# Reading a nanobody interface with an MmcQ/YjbR family protein

Target, an MmcQ/YjbR family DNA-binding protein from a Candidatus Bathyarchaeota archaeon: MKTTTKKAKLIKIDPRFERVAADYTGDPSVKRGRMFSSENVLSVNGKIFAMLNKGRFVLKLPKERVDQLVSQRLGLNWGPGPRRLMKEWVAIESTKPSWVELAREAYEFVKEPRS

Starting binder, a 121-residue nanobody (VHH): EVQLVESGGGLVQAGGSLRLSCAASGRTSSVYSYGWFRQAPGKERTFVARIYPYTGFTYYADSVKGRFTISRDNAKNTVYLQMNSLKPEDTAIYYCAATSYRRGKPPLRYWGQGTQVTVSS

Co-folded model of the target and the binder:
Amino acid sequence: MKTTTKKAKLIKIDPRFERVAADYTGDPSVKRGRMFSSENVLSVNGKIFAMLNKGRFVLKLPKERVDQLVSQRLGLNWGPGPRRLMKEWVAIESTKPSWVELAREAYEFVKEPRS
Amino acid sequence: EVQLVESGGGLVQAGGSLRLSCAASGRTSSVYSYGWFRQAPGKERTFVARIYPYTGFTYYADSVKGRFTISRDNAKNTVYLQMNSLKPEDTAIYYCAATSYRRGKPPLRYWGQGTQVTVSS
């Protein structure tokens, strides 16, 4: 059931995110959706692995990978609010890392749990 | 199009070490990630470790972190799993996996035949 977006404002296309999403159009385990605060969300088996949130590319990655990206100043820790930053979520600030490749890392991380 | 052959399994005492090898052949230039998975008797196959050859990034299941190291020799197209401080709980068939991505299609995952690791107490 869709509970969002039917009356949303016009949403701009981000070509970088469209390239990411294109890898998954034929994958039945992946769904692409829209949320009120995130216009493009990719999930695998019901768990979000990548999204475009307020123009920023947001990914779920292992904590060590997030820390690495943050220490390299390629991204920032991300969370649903400024006081709720998550250890396994990063917002990408740079075009140096490939969004396509990072999304593949996130997809595999979310699809195959560590525990 | 990608073939994976594991080797290096065997019987080892608890606290011991083993090094597994996974020789990759075929269209290996299309492989985005390599991983090790394991399946204990009567259990589902579970993730152990992953390496991304493009970036060199690695990560591990919680149960093996600090004890196991995944690595790759680019020249030999071979992925390794160095297993130290082995425990009886590590007893399983270990599988090498390779994953490639195609635009607009599901990822392809290739599996080796597996190699048995048995850790005696």

The site centers on the target helix carrying E101, R104, E105, Y107, E108 and F109, followed by a loop with E112 and R114. The binder's CDR2 also reaches target P62 and R65, while its CDR3 reaches the stretch from target R19 to D27. Numbering is sequential along each chain and follows no antibody scheme.

All structures and effects here are computed, and none is measured. Each variant is built on the reference, the best design so far, and compared with it.

## 1. S33D

Binder S33, in CDR1, hydrogen-bonds to target E108. What happens when it becomes aspartate?

The substitution is predicted to destabilize the complex strongly, and no reliable binding pose emerges. Aspartate probably puts a negative charge beside the glutamate while removing a hydrogen-bond donor.

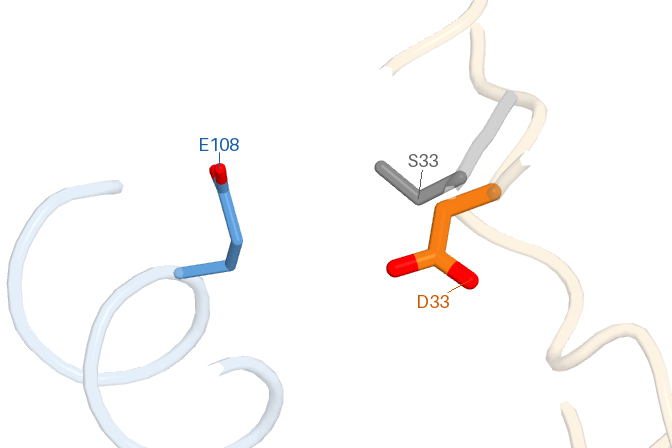
S33D beside target E108, with the old side chain in gray, the new one in orange and the target in blue. Only one of the repeated predictions is pictured each time, with dashes for its possible hydrogen bonds; the text goes by what most predictions agree on, which may be fewer bonds.

## 2. F57S

In CDR2, binder F57 rests against target P62 and R65. How does serine fare there?

Strong destabilization is predicted, with the binder's placement left uncertain. Serine is likely too small and polar to cover the proline ring and the hydrocarbon part of the arginine.

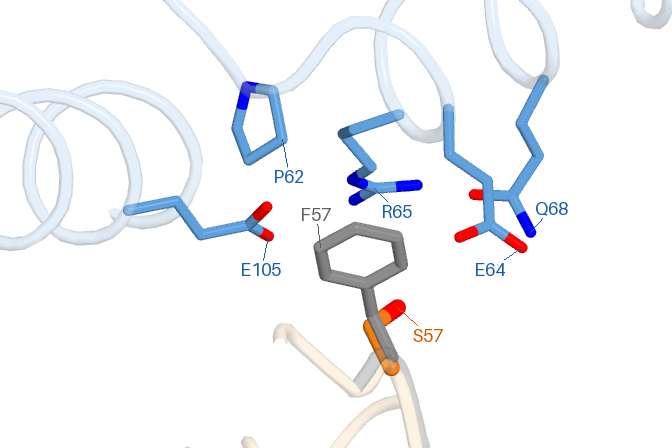
F57S, overlaid on the reference pose, with target P62, E64, R65, Q68 and E105.

## 3. R50P/Y52E

Binder R50 forms salt bridges with target E108 and E112. Its CDR2 neighbor Y52 lies against target E105 and E108, hydrogen-bonding to the latter. What follows from proline at 50 and glutamate at 52?

The pair is predicted to destabilize the complex greatly and gives no dependable pose. Removing a positive charge and adding a negative one probably suits this acidic patch poorly, and proline may distort the strand. Their effects cannot be separated.

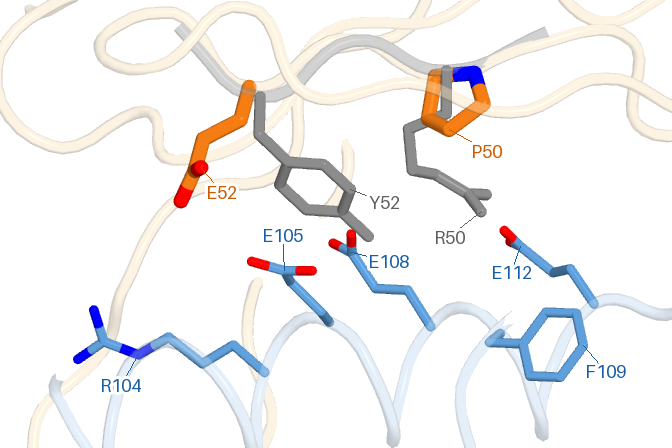
R50P/Y52E, laid onto the reference pose, with target R104, E105, E108, F109 and E112.

## 4. Y101T

Binder Y101, in CDR3, contacts target R104, Y107 and E108, with a hydrogen bond to E108. What does threonine do in its place?

It is predicted to destabilize the complex. T101 only grazes target R104, and binder K65 is no longer close to target R114. The lost tyrosine contacts need not be the cause, since a β-branched side chain may simply fit this part of the loop poorly.

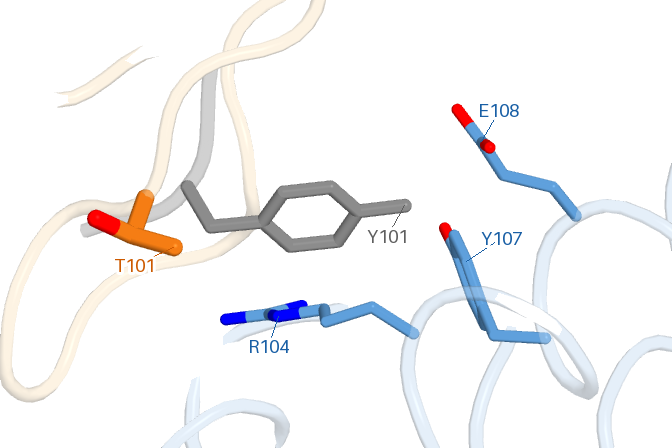
Y101T with target R104, Y107 and E108.

## 5. Y101Q/G104S

Binder Y101 sits against the target helix, while the backbone of binder G104 hydrogen-bonds to those of target A22 and G26. What if they become glutamine and serine?

This variant is predicted to destabilize the complex severely, and its contacts cannot be assigned with confidence. Glycine may permit a backbone shape that serine disfavors, although either substitution could be responsible.

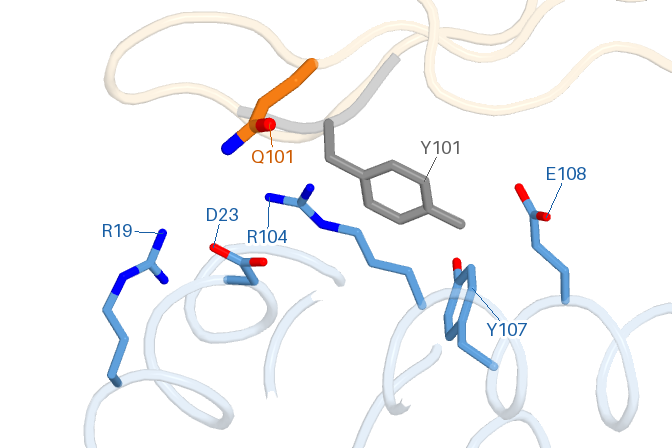
Y101Q, overlaid on the reference pose, with target R19, D23, R104, Y107 and E108.

## 6. Y54N/F57D

Binder Y54 only brushes target E101, whereas binder F57 covers target P62 and R65. How do asparagine at 54 and aspartate at 57 affect the complex?

They are predicted to destabilize it strongly, leaving no trustworthy pose. Given F57S, loss of the ring at 57 is the likelier cause, but this variant isolates neither change.

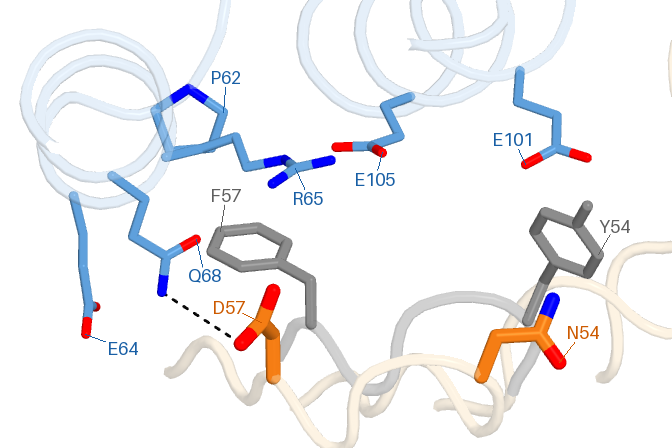
Y54N/F57D with target P62, E64, R65, Q68, E101 and E105.

## 7. R102L

Binder R102, in CDR3, makes only marginal contact with target D23. What is the effect of leucine?

R102L is predicted to stabilize the complex and joins the reference. Leucine's contact with target D23 is just as marginal, so the contacts do not explain the gain.

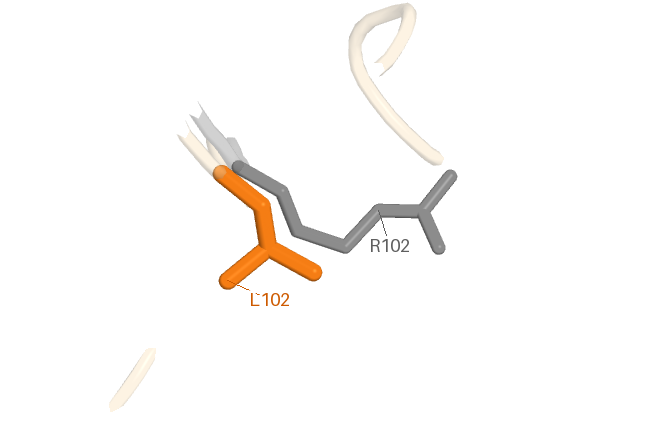
R102L, with no target residue near enough to be drawn.

## 8. S33G

The hydroxyl of binder S33 still bonds to target E108. What happens when glycine removes the side chain?

A large destabilization is predicted. G33 has no lasting target contact, binder Y52 stops packing against target E108, and binder D62 loses the salt bridge to target R114 that it makes in the reference. Since glycine adds no charge, the serine hydroxyl itself appears valuable.

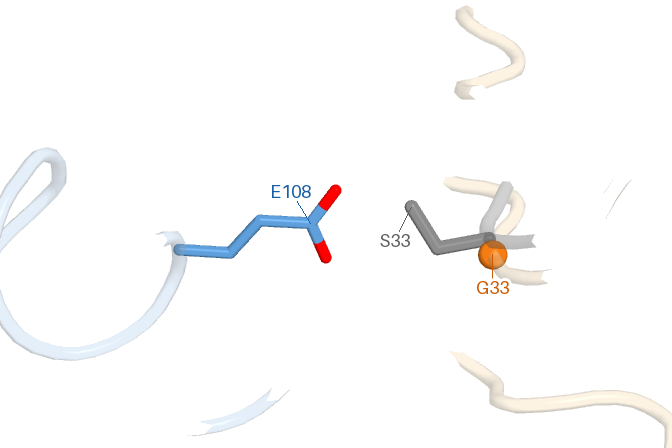
S33G beside target E108.

## 9. T55R/P106Y

Binder T55, in CDR2, lightly touches target R65, and binder P106, in CDR3, lies on target G26 and D27. What comes of arginine at 55 and tyrosine at 106?

Together they are predicted to destabilize the complex sharply, with no well-defined pose. The arginine may repel target R65, or losing proline may loosen CDR3, but neither idea is tested alone.

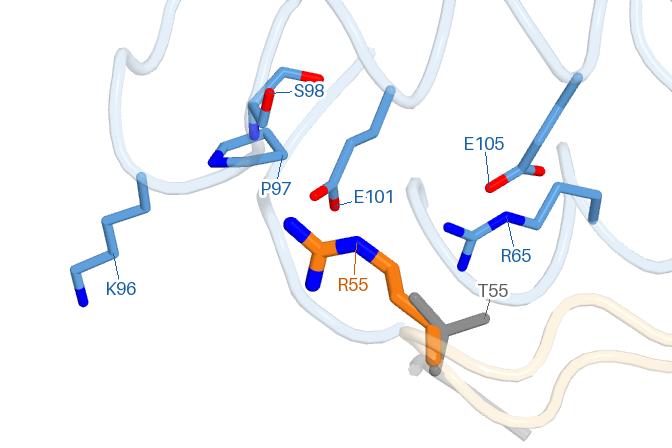
T55R, laid onto the reference pose, with target R65, K96, P97, S98, E101 and E105.

## 10. Y59S

Binder Y59, in CDR2, nestles against target P62 and F109. How does serine compare?

Serine is predicted to destabilize the complex. It scarcely reaches target P62, although binder Y32 gains a hydrogen bond to the backbone of target E101. The likely cost is the loss of aromatic packing on a nonpolar patch.

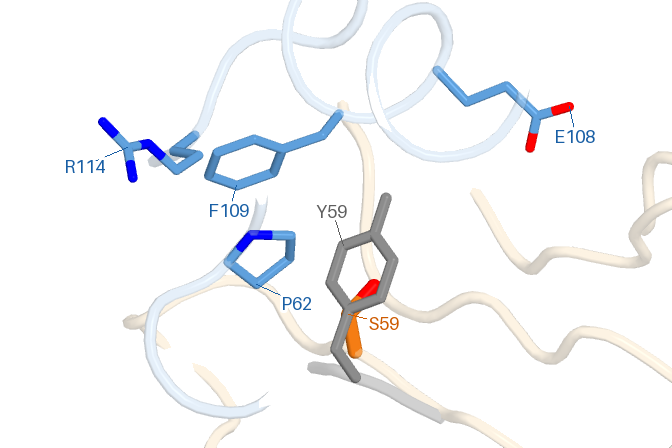
Y59S with target P62, E108, F109 and R114.

## 11. Y52F

Binder Y52 packs against target E105 and E108 and hydrogen-bonds to E108. What happens with phenylalanine, the same ring without the hydroxyl?

The change is predicted to destabilize the complex strongly. F52 keeps the packing, and binder Y59 gains contact with target R114, but the hydrogen bond is gone. Covering a carboxylate while removing one of its donors is probably costly.

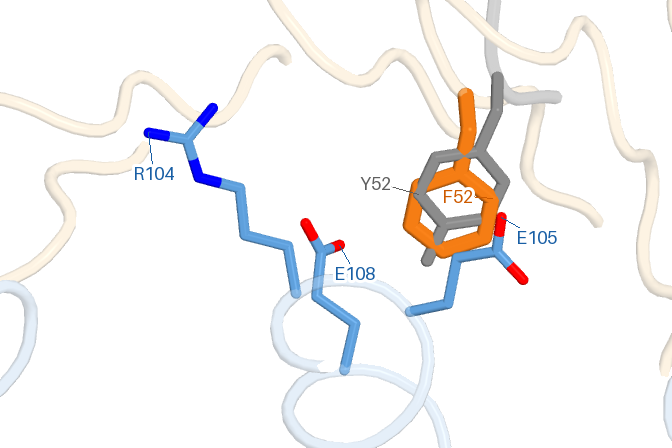
Y52F with target R104, E105 and E108.

## 12. G104E

In the current reference, binder G104 makes a main-chain hydrogen bond with the backbone of target A22. What does glutamate do here?

It is predicted to destabilize the complex. Binder E104 loses that bond and only skims target A22, D23 and T25, while binder Y101 gains packing against target E108. A side chain may prevent the backbones from meeting closely.

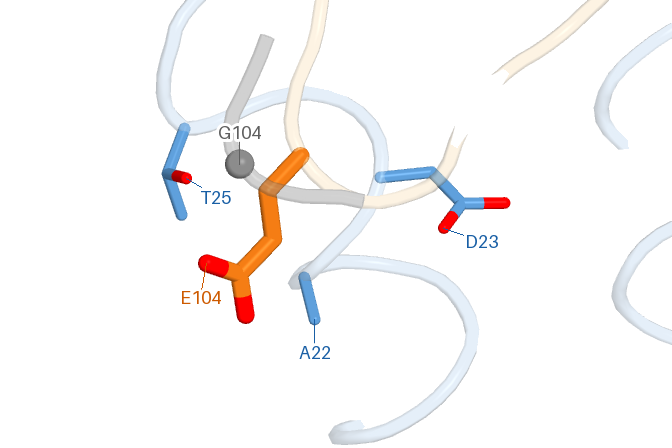
G104E with target A22, D23 and T25.

## 13. Y59W

Binder Y59 covers target P62 and F109. How does the larger ring system of tryptophan fare?

Destabilization is predicted. W59 keeps that packing and also reaches target R114, but binder D62 loses its salt bridge to that arginine, and binder K65 is no longer near it. The added bulk may disturb this edge of the interface more than the extra contact repays.

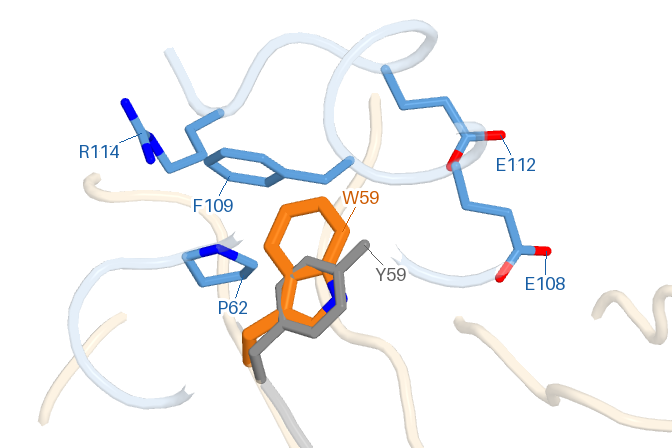
Y59W with target P62, E108, F109, E112 and R114.

## 14. G104T

Binder G104 pairs its backbone with that of target A22. What if it becomes threonine, which is short and uncharged?

Threonine is predicted to destabilize the complex greatly. T104 holds no consistent target contact, though binder Y59 gains packing against target R114. Charge therefore cannot be the whole problem at 104, and glycine's small size or backbone freedom probably matters.

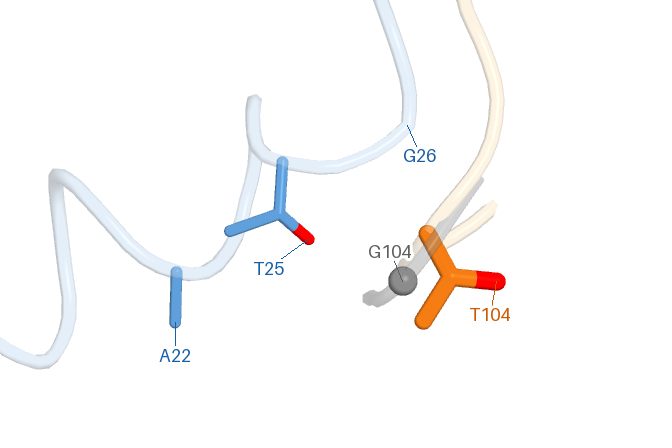
G104T with target A22, T25 and G26.

## 15. Y101G

Binder Y101 now lies against target D23, R104 and Y107 and hydrogen-bonds to target E108. What results from replacing it with glycine?

Y101G is predicted to stabilize the complex and is carried forward with R102L. G101 hardly contacts target R104, but the backbone of binder G104 gains a hydrogen bond to target D23. Threonine also removes the ring yet fares worse than tyrosine, so the benefit may come from glycine's flexibility letting CDR3 settle differently.

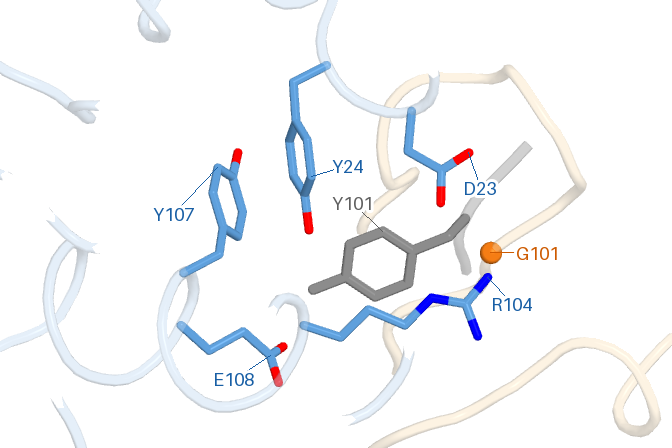
Y101G with target D23, Y24, R104, Y107 and E108.

## 16. Y52F with G101 in place

In the updated reference, binder Y52 rests on target E105 and hydrogen-bonds to target E108. How does phenylalanine behave in this setting?

It is again predicted to destabilize the complex strongly. F52 packs against both glutamates but cannot donate the bond. The same result in two backgrounds supports the inference that the hydroxyl is what matters.

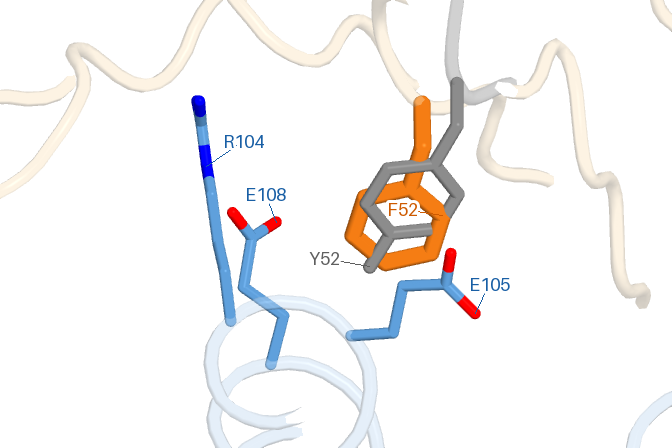
Y52F among target R104, E105 and E108.

## 17. Y54N/R103Y

Binder Y54 just reaches target E101. Binder R103, in CDR3, lies against target R19, which is also positively charged. What do asparagine at 54 and tyrosine at 103 bring?

The pair is predicted to stabilize the complex, and both enter the reference. N54 remains in glancing contact with target E101, while Y103 keeps the packing against target R19. Relief of charge repulsion is a plausible reason, but neither substitution is tested alone.

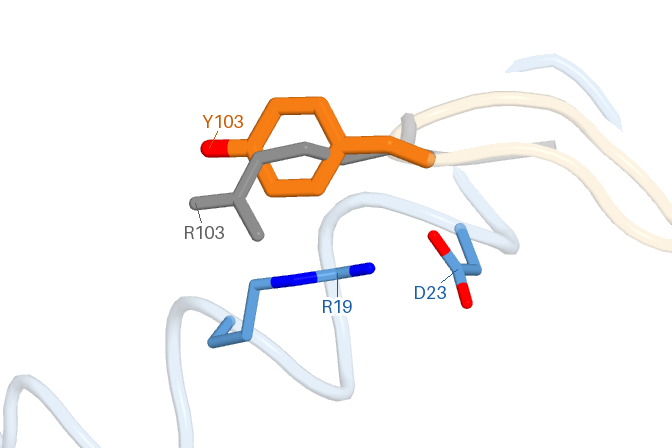
R103Y with target R19 and D23.

## 18. G101D

Binder G101 makes only faint contact with target R104. What happens when it becomes aspartate?

The substitution is predicted to destabilize the complex. D101 packs against target R104 and forms a salt bridge with it. However, binder T99 loses its packing against target E108, binder G104 its hydrogen bond to target D23, and binder P107 its packing against target Y24. The new ion pair seems to come at the expense of the whole loop's fit.

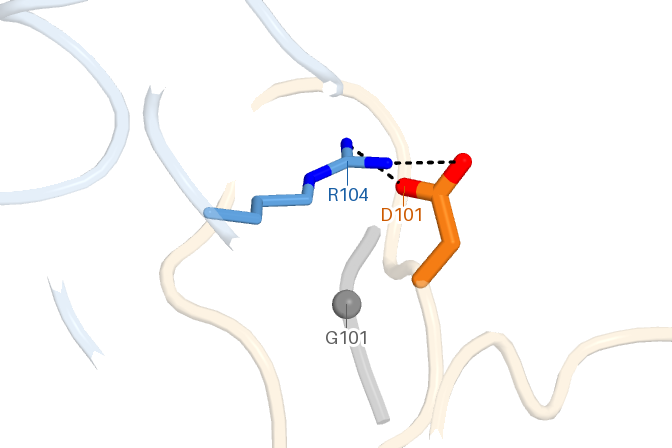
G101D beside target R104.

## 19. S33N/G104A

Binder S33 hydrogen-bonds to target E108, and the backbone of binder G104 to target D23. How do asparagine at 33 and alanine at 104 fare?

They are predicted to destabilize the complex severely, and no credible pose is found. Both positions may lack room for a larger residue, although the share of each change is unknown.

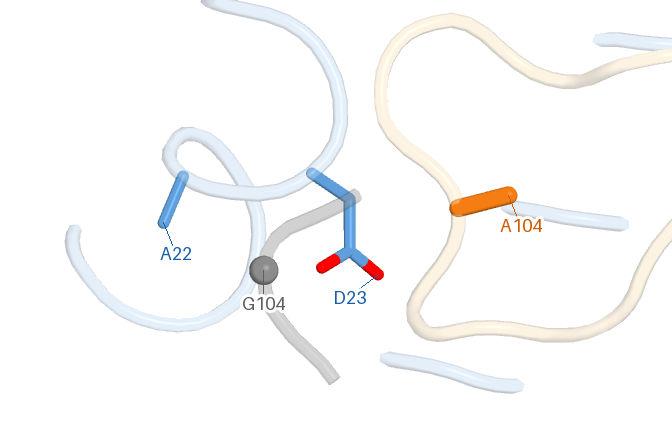
G104A, overlaid on the reference pose, with target A22 and D23.

## What this target wants from a binder

The best design is variant 17, which carries Y54N/Y101G/R102L/R103Y and is predicted to form a far more stable complex than the starting nanobody.

Its sequence: EVQLVESGGGLVQAGGSLRLSCAASGRTSSVYSYGWFRQAPGKERTFVARIYPNTGFTYYADSVKGRFTISRDNAKNTVYLQMNSLKPEDTAIYYCAATSGLYGKPPLRYWGQGTQVTVSS

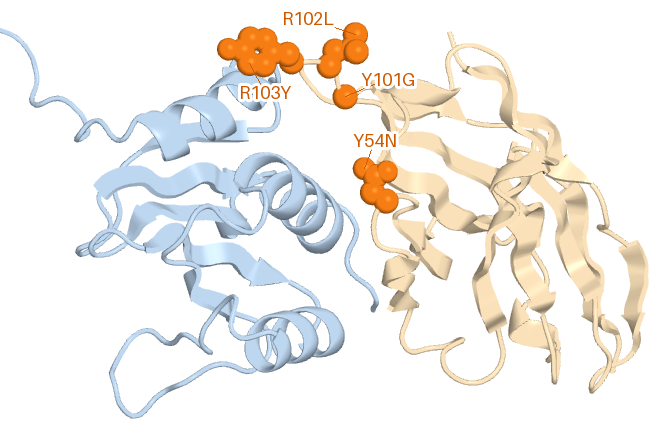
The whole final complex, with the target in pale blue, the binder in pale orange and the side chains that differ from the start as orange spheres.

The predictions favor hydrogen-bond donors and positive charges around target E108 and E112. In the final model, the hydroxyls of binder S33, Y52 and T99 bond to E108, while binder R50 and R109 form salt bridges with both glutamates. The evidence is clearest for serine at 33 and tyrosine at 52, where single substitutions are very costly.

Around target P62, the predictions favor aromatic rings of a particular size: phenylalanine at binder position 57 and tyrosine at 59. Serine does worse at either, as does tryptophan at 59.

In the binder's CDR3, they favor glycine at 101 and 104, probably because these let the backbone approach target A22 and D23. Leucine is preferred to arginine at 102, for no evident reason. An uncharged ring at 103 appears to suit target R19, though it is tested only alongside Y54N.

The changes to avoid, by these predictions, are acidic residues facing target E108, loss of the hydroxyl at binder position 33 or 52, a side chain at binder position 104, and new local contacts that displace existing ones elsewhere.